User: What chemical problem does this site on a bacterial class I SAM-dependent methyltransferase pose for a minibinder?

Target: MPVIEHARKARPEGYTSDNHRKWEFNNSLYQKHLELYLDHMFKLLAFTGAKNVLDAGCGEGIVYRAMQERGYTGRWTGFDFSDEAIRFAKIASPEADWHVGSAYEIPFKDEQFDVVFCSQVLEHLPNPEKPLAELDRVAEHWLLISVPYEPIFRTLTWFSIKLGLGQDPGHCNHWKPAEFRSFLRKAGKLHAWERTTIYQIGLVDVRPKHHSTPV

Starting binder: DDDDDDKISISEFSEFSEFMYVFFLEMLEKRHKKGKINSKQFAELIRKLFSMLFGLTRKFLEKKNN

Structure prediction before any mutation:
Amino acid sequence: MPVIEHARKARPEGYTSDNHRKWEFNNSLYQKHLELYLDHMFKLLAFTGAKNVLDAGCGEGIVYRAMQERGYTGRWTGFDFSDEAIRFAKIASPEADWHVGSAYEIPFKDEQFDVVFCSQVLEHLPNPEKPLAELDRVAEHWLLISVPYEPIFRTLTWFSIKLGLGQDPGHCNHWKPAEFRSFLRKAGKLHAWERTTIYQIGLVDVRPKHHSTPV
Amino acid sequence: DDDDDDKISISEFSEFSEFMYVFFLEMLEKRHKKGKINSKQFAELIRKLFSMLFGLTRKFLEKKNN
Repeated sequence: MPVIEHARKARPEGYTSDNHRKWEFNNSLYQKHLELYLDHMFKLLAFTGAKNVLDAGCGEGIVYRAMQERGYTGRWTGFDFSDEAIRFAKIASPEADWHVGSAYEIPFKDEQFDVVFCSQVLEHLPNPEKPLAELDRVAEHWLLISVPYEPIFRTLTWFSIKLGLGQDPGHCNHWKPAEFRSFLRKAGKLHAWERTTIYQIGLVDVRPKHHSTPV
Repeated sequence: DDDDDDKISISEFSEFSEFMYVFFLEMLEKRHKKGKINSKQFAELIRKLFSMLFGLTRKFLEKKNN
């Protein structure tokens, strides 16, 4: 099922939000790119063998629906700053566990989740090292994190604005590949880095930091 | 760290250029078909899109030749 159809299922008739609008962007090439991006994310998620996922910055739960369609069958917990987005996530996907919360102080216990998933969130968050430390804290084994692929994404945005087709998304952070890999290594060992045309994805092994032996 | 990891390869630039061309052409065609822009505006925006892509390509080639 295409991402735009998942967005329709997650939203009652007449509902509109900024979060939901990016999943409903009406362009066939963009939708194909989103499907490719979700395929990359699912491939890495499946590699981890995860059974208990935290979705940090989950919005209305569209990524959950996409992973479920691709074959994810474990437990899914999501949190988002927006109580409105969470309200719709609960309506659309009541079988998963949804919370209002902040990436700066994640309302879960240390190492509670096999994998912490964070899709297209950190570029919006000032001082992103603090959210990264919180993602690391609640992850037992893996972080699966994606952000825009810079400078390509900013160039796409600039074209959109100049052609009267879009607005500045208000990103606080812009990571070139080496910068993003360096940022991720603050949390653990970078196991994999992949890209699509406009996004990049890192899989980080956080276990070495969480399992030390006294000498 | 090696700055070469942050440089756009020729293959990446080609992929990105094609994405930009197809993405924005589709957006402009849809706006024209829906009557949001007329044929004169459509032609002007298409010329602008190609001018911007040409400018981007020139800058990329200048960096590769330096």

Model: The binder must cover greasy helical surfaces, including the target's Leu29, Leu156, Phe159 and Leu163, while accommodating polar neighbours such as Ser160, Arg181 and Arg195. All structures and outcomes here are computed predictions, untested by experiment. Each design is compared with the parent sequence, the best one so far.

User: Take D5E with D6Y, in the binder's first helix. Asp5 forms a salt bridge with target Arg181, while Asp6 touches Lys176 and Ala178 and hydrogen-bonds to the latter's backbone.

Model: The pair is predicted to be harmless but no gain, so the parent sequence stays. Glu5 finds no stable partner and Tyr6 touches only Lys176, suggesting that the lost contacts matter little.

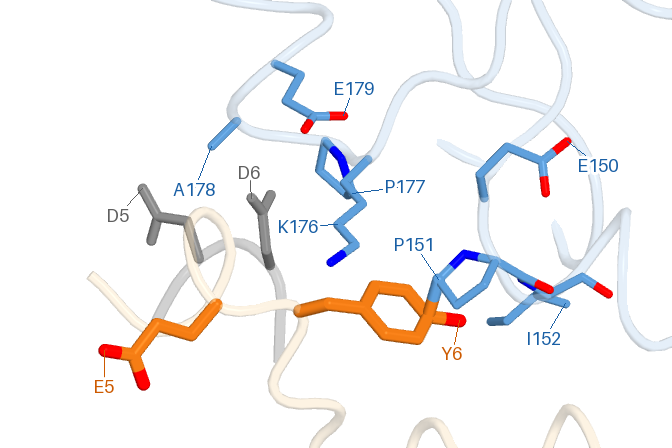
D5E and D6Y near target Lys176 and Ala178, with old side chains gray, new ones orange and target residues blue. These views use one predicted model apiece and draw its polar contacts as dashes; the discussion ignores those that don't recur across predictions.

User: What about F16V with F19M, in the second helix? Phe16 lies against target Ile152 and Thr155, and Phe19 against Leu29, His33, Leu156, Thr197 and Ile198.

Model: These swaps are predicted to be harmful. The binder shifts, Val16 keeps only Ile152, and Met19 touches Leu29, Tyr30 and His33. The smaller side chains probably cannot span what the rings cover.

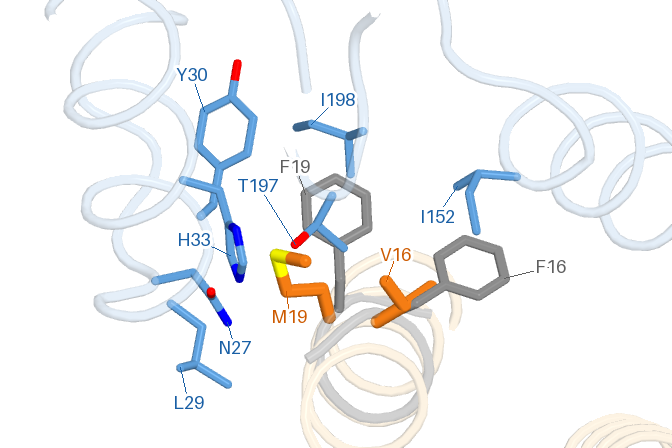
F16V and F19M, superimposed on the parent sequence's structure, near target Leu29, His33 and Ile152.

User: And F16Y with F23W? Binder Phe23 sits among target Phe25, Asn27, Tyr30 and Leu156, its backbone hydrogen-bonded to Asn27.

Model: This design is predicted to be very harmful. Tyr16 gains a hydrogen bond to the Ile152 backbone, but the binder moves and Trp23 only grazes Tyr30 and Leu156. The larger ring may not fit, though either swap could be responsible.

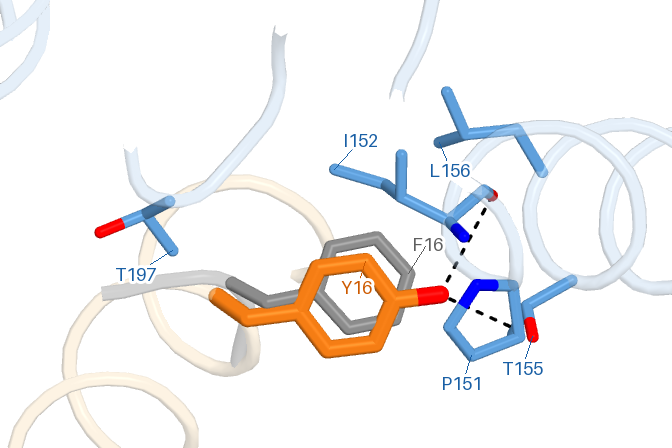
F16Y, superimposed on the parent sequence's structure, near target Ile152, Thr155 and Thr197.

User: How do K30M and L45F fare? Lys30 hydrogen-bonds to target Asn26, and Leu45, in the third helix, touches Leu163.

Model: Together they are predicted to be harmful. Both keep their neighbours, but methionine cannot replace lysine's hydrogen bond, which may explain the decline.

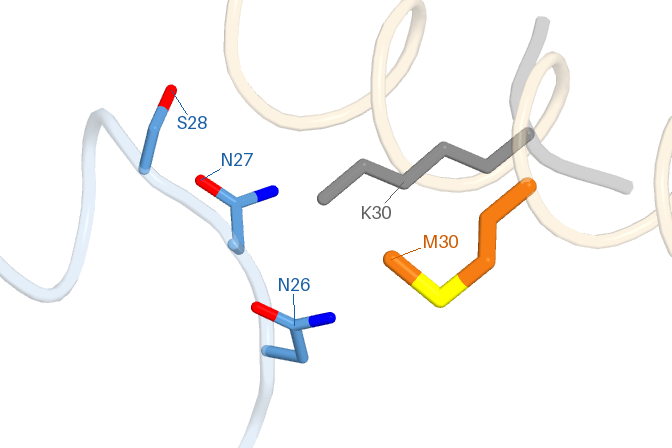
K30M beside target Asn26, Asn27 and Ser28.

User: What of M20H with L56P? Both original residues contact target Thr155 and Phe159, and Met20 also reaches Leu156.

Model: The combination is predicted to be severely harmful, and no reliable binding arrangement emerges. Histidine brings polarity to a greasy patch, and proline may disrupt the third helix.

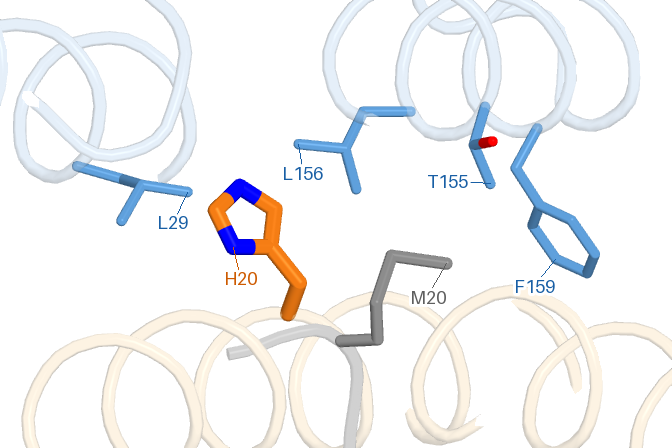
M20H near target Thr155, Leu156 and Phe159.

User: Suppose M20E comes with K48V. Binder Lys48 rests on target Lys162 and Leu163 and hydrogen-bonds to the Lys162 backbone.

Model: That is predicted to be very harmful, leaving the binder's placement uncertain. Burying glutamate's charge is probably costly, and valine's side chain cannot donate a hydrogen bond.

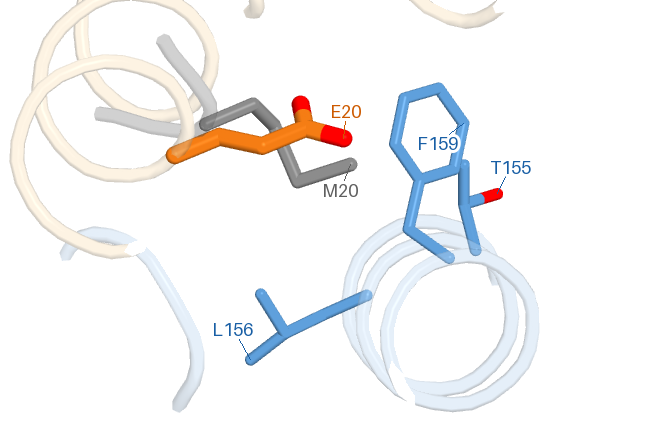
M20E, overlaid on the parent sequence's pose, near target Thr155, Leu156 and Phe159.

User: And F19T with K48Q, changing the ring beside target Leu29 and the lysine beside Lys162?

Model: These swaps are predicted to be strongly harmful. The complex has no trustworthy geometry, plausibly because threonine fills little of the ring's space, although Gln48 may contribute.

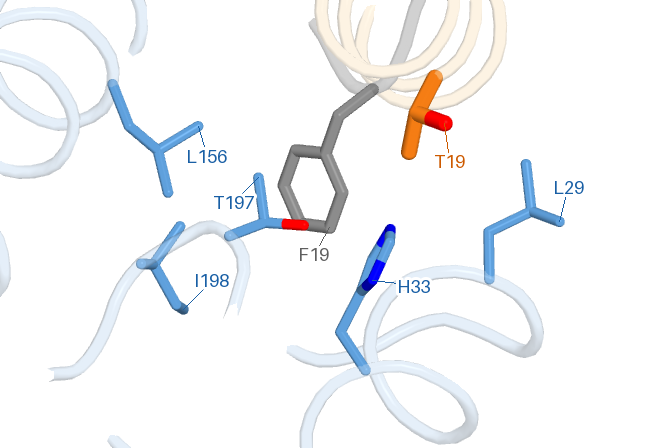
F19T near target Leu29, His33, Leu156 and Ile198.

User: What if F19T accompanies E26T? Binder Glu26 touches target Asn27 and hydrogen-bonds to Ser28's side chain and backbone.

Model: This pairing is predicted to be very harmful. Neither threonine holds a lasting contact, and binder Glu15 loses its salt bridge to target Arg195. Both replacements seem too short to reach.

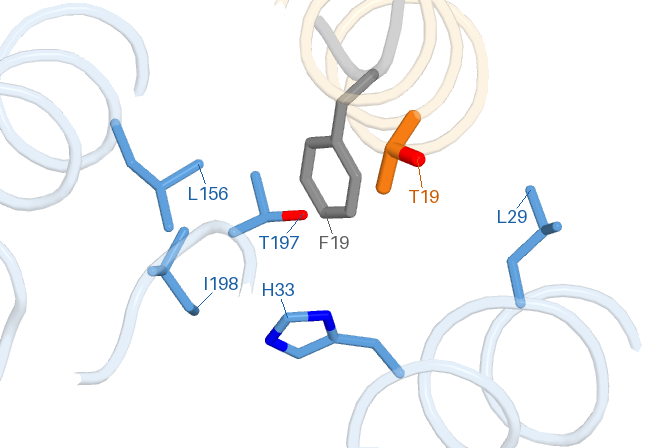
F19T near target Leu29, His33, Thr197 and Ile198.

User: How about D6N with F24H? Asp6 sits by target Lys176 and Ala178, and Phe24 among Leu156, Phe159, Ser160, Leu163 and Leu165.

Model: The pair is predicted to be helpful, and this design becomes the parent sequence. His24 keeps those neighbours and adds hydrogen bonds to Ser160's side chain and backbone, while Asn6 retains the bond to Ala178's backbone. A polar ring plausibly suits a greasy pocket containing a serine, though neither swap is tested alone.

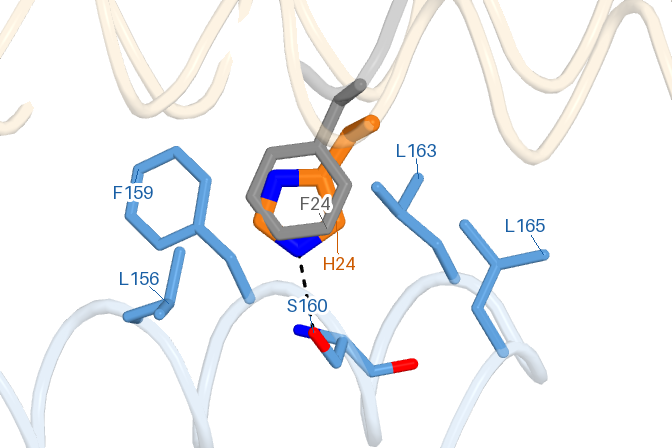
F24H among target Leu156, Phe159, Ser160, Leu163 and Leu165.

User: What happens with D5E and V22R? Asp5 pairs with target Arg181, and Val22 touches Leu29.

Model: Together they are predicted to be helpful, and both join the parent sequence. Glu5 keeps the salt bridge and reaches Ala178, Arg22 still touches Leu29, and binder Lys30 gains a bond to target Asn26's backbone. Extra reach may help, but Glu5 has no stable contact alongside Tyr6, so its role seems to depend on context.

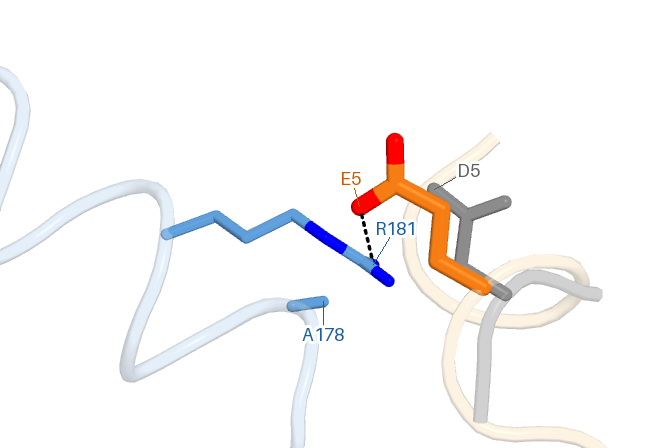
D5E beside target Ala178 and Arg181.

User: And E5Q with E12D? Glu5 meets target Ala178 and Arg181, while Glu12 lies against Arg195 in a salt bridge.

Model: These are predicted to be harmless, with no real change, and are not kept. Gln5 hydrogen-bonds to Arg181 through its own backbone, and Asp12 preserves the salt bridge. Charge at position 5 appears optional.

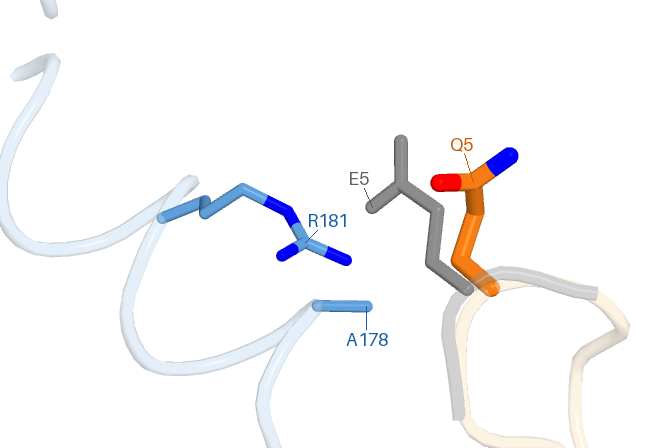
E5Q beside target Ala178 and Arg181.

User: What about F19L with R22Y? Both original residues touch target Leu29, and Phe19 extends to His33, Leu156, Thr197 and Ile198.

Model: The design is predicted to be very harmful. Leu19 retains only Leu29, which Tyr22 merely brushes. Greasiness alone probably cannot replace the ring's breadth.

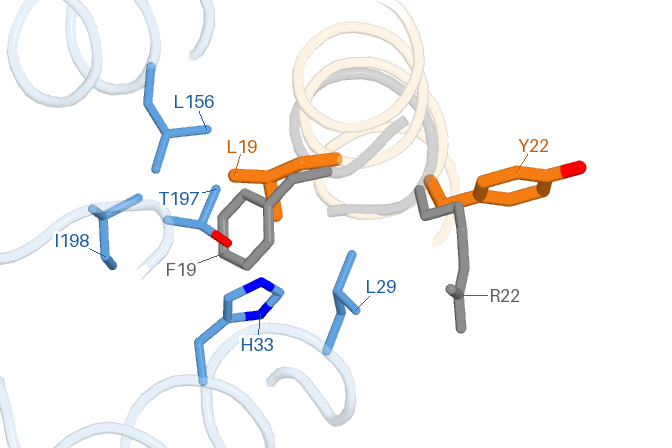
F19L and R22Y near target Leu29, His33 and Leu156.

User: Consider M52W with L56T. Met52 lies against target Trp158, Phe159, Lys162 and Leu163, and Leu56 against Thr155 and Phe159.

Model: The swaps are predicted to be harmful. Trp52 keeps the same neighbours, but Thr56 hardly reaches Phe159 and binder Lys48 loses hold of target Lys162. Crowding by tryptophan or lost cover from leucine could explain it.

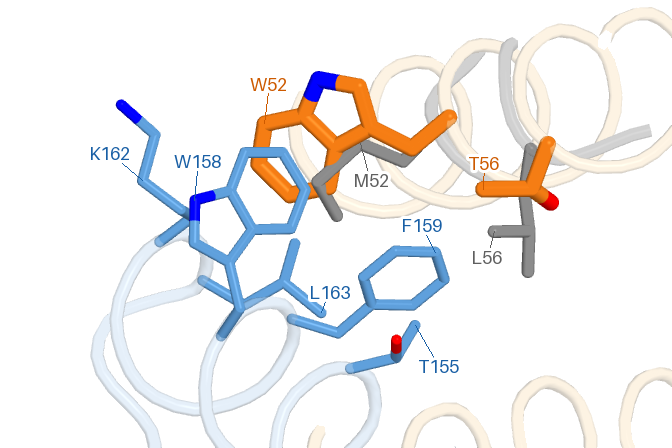
M52W and L56T near target Trp158, Phe159 and Lys162.

User: How does H24N do with K30M? His24 fills the pocket at target Ser160, and Lys30 hydrogen-bonds to Asn26.

Model: This pair is predicted to be harmful. Asn24 still bonds to Ser160's side chain but loses its backbone, along with Leu156 and Phe159, and Met30 simply rests on Asn26. Both ring packing and hydrogen bonding probably count.

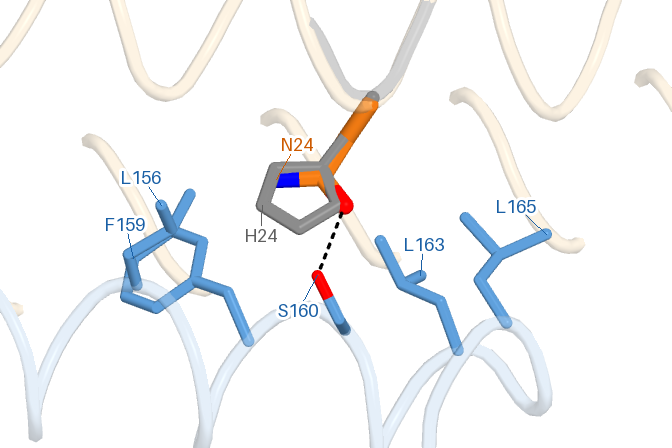
H24N near target Leu156, Phe159 and Ser160.

User: And N6D with M20L? Asn6 contacts target Lys176 and Ala178, while Met20 covers Thr155, Leu156 and Phe159.

Model: They are predicted to be harmless but no improvement, so the parent sequence stands. Asp6 keeps the bond to Ala178's backbone, and Leu20 covers the same patch, which apparently accepts another nonpolar chain.

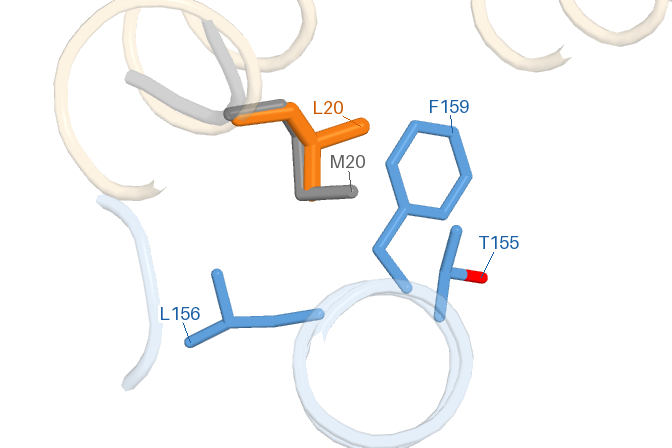
M20L against target Thr155, Leu156 and Phe159.

User: Which design is best overall?

Model: The one carrying D5E, D6N, V22R and F24H ranks above the start, with a confidently predicted interface.

Final binder: DDDDENKISISEFSEFSEFMYRFHLEMLEKRHKKGKINSKQFAELIRKLFSMLFGLTRKFLEKKNN

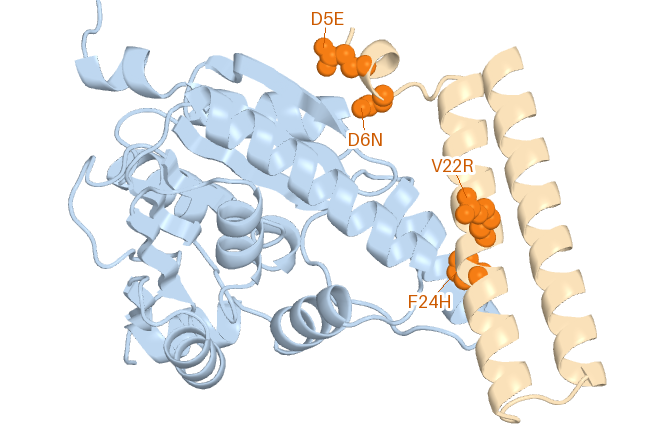
The final complex, with the target pale blue, the binder pale orange and side chains that differ from the start as orange spheres.

User: What does this target want from a binder?

Model: Since the swaps come in pairs, single-position preferences are inferences. The predictions favor a second helix with phenylalanine at 16, 19 and 23, methionine or leucine at 20, and histidine at 24, where a ring can both pack and bond to target Ser160. From the third helix, they favor Leu45, Met52 and Leu56 over the target's Phe159 and Leu163 patch.

Around the rim, they favor binder Glu26, Lys30 and Lys48 bonding to target Ser28, Asn26 and Lys162, and an acid at 12 facing Arg195. Positions 5 and 6 look tolerant. They disfavor shrinking Phe19, enlarging Phe23, placing polar groups at 20, putting proline or threonine at 56, and removing the rim's hydrogen bonds.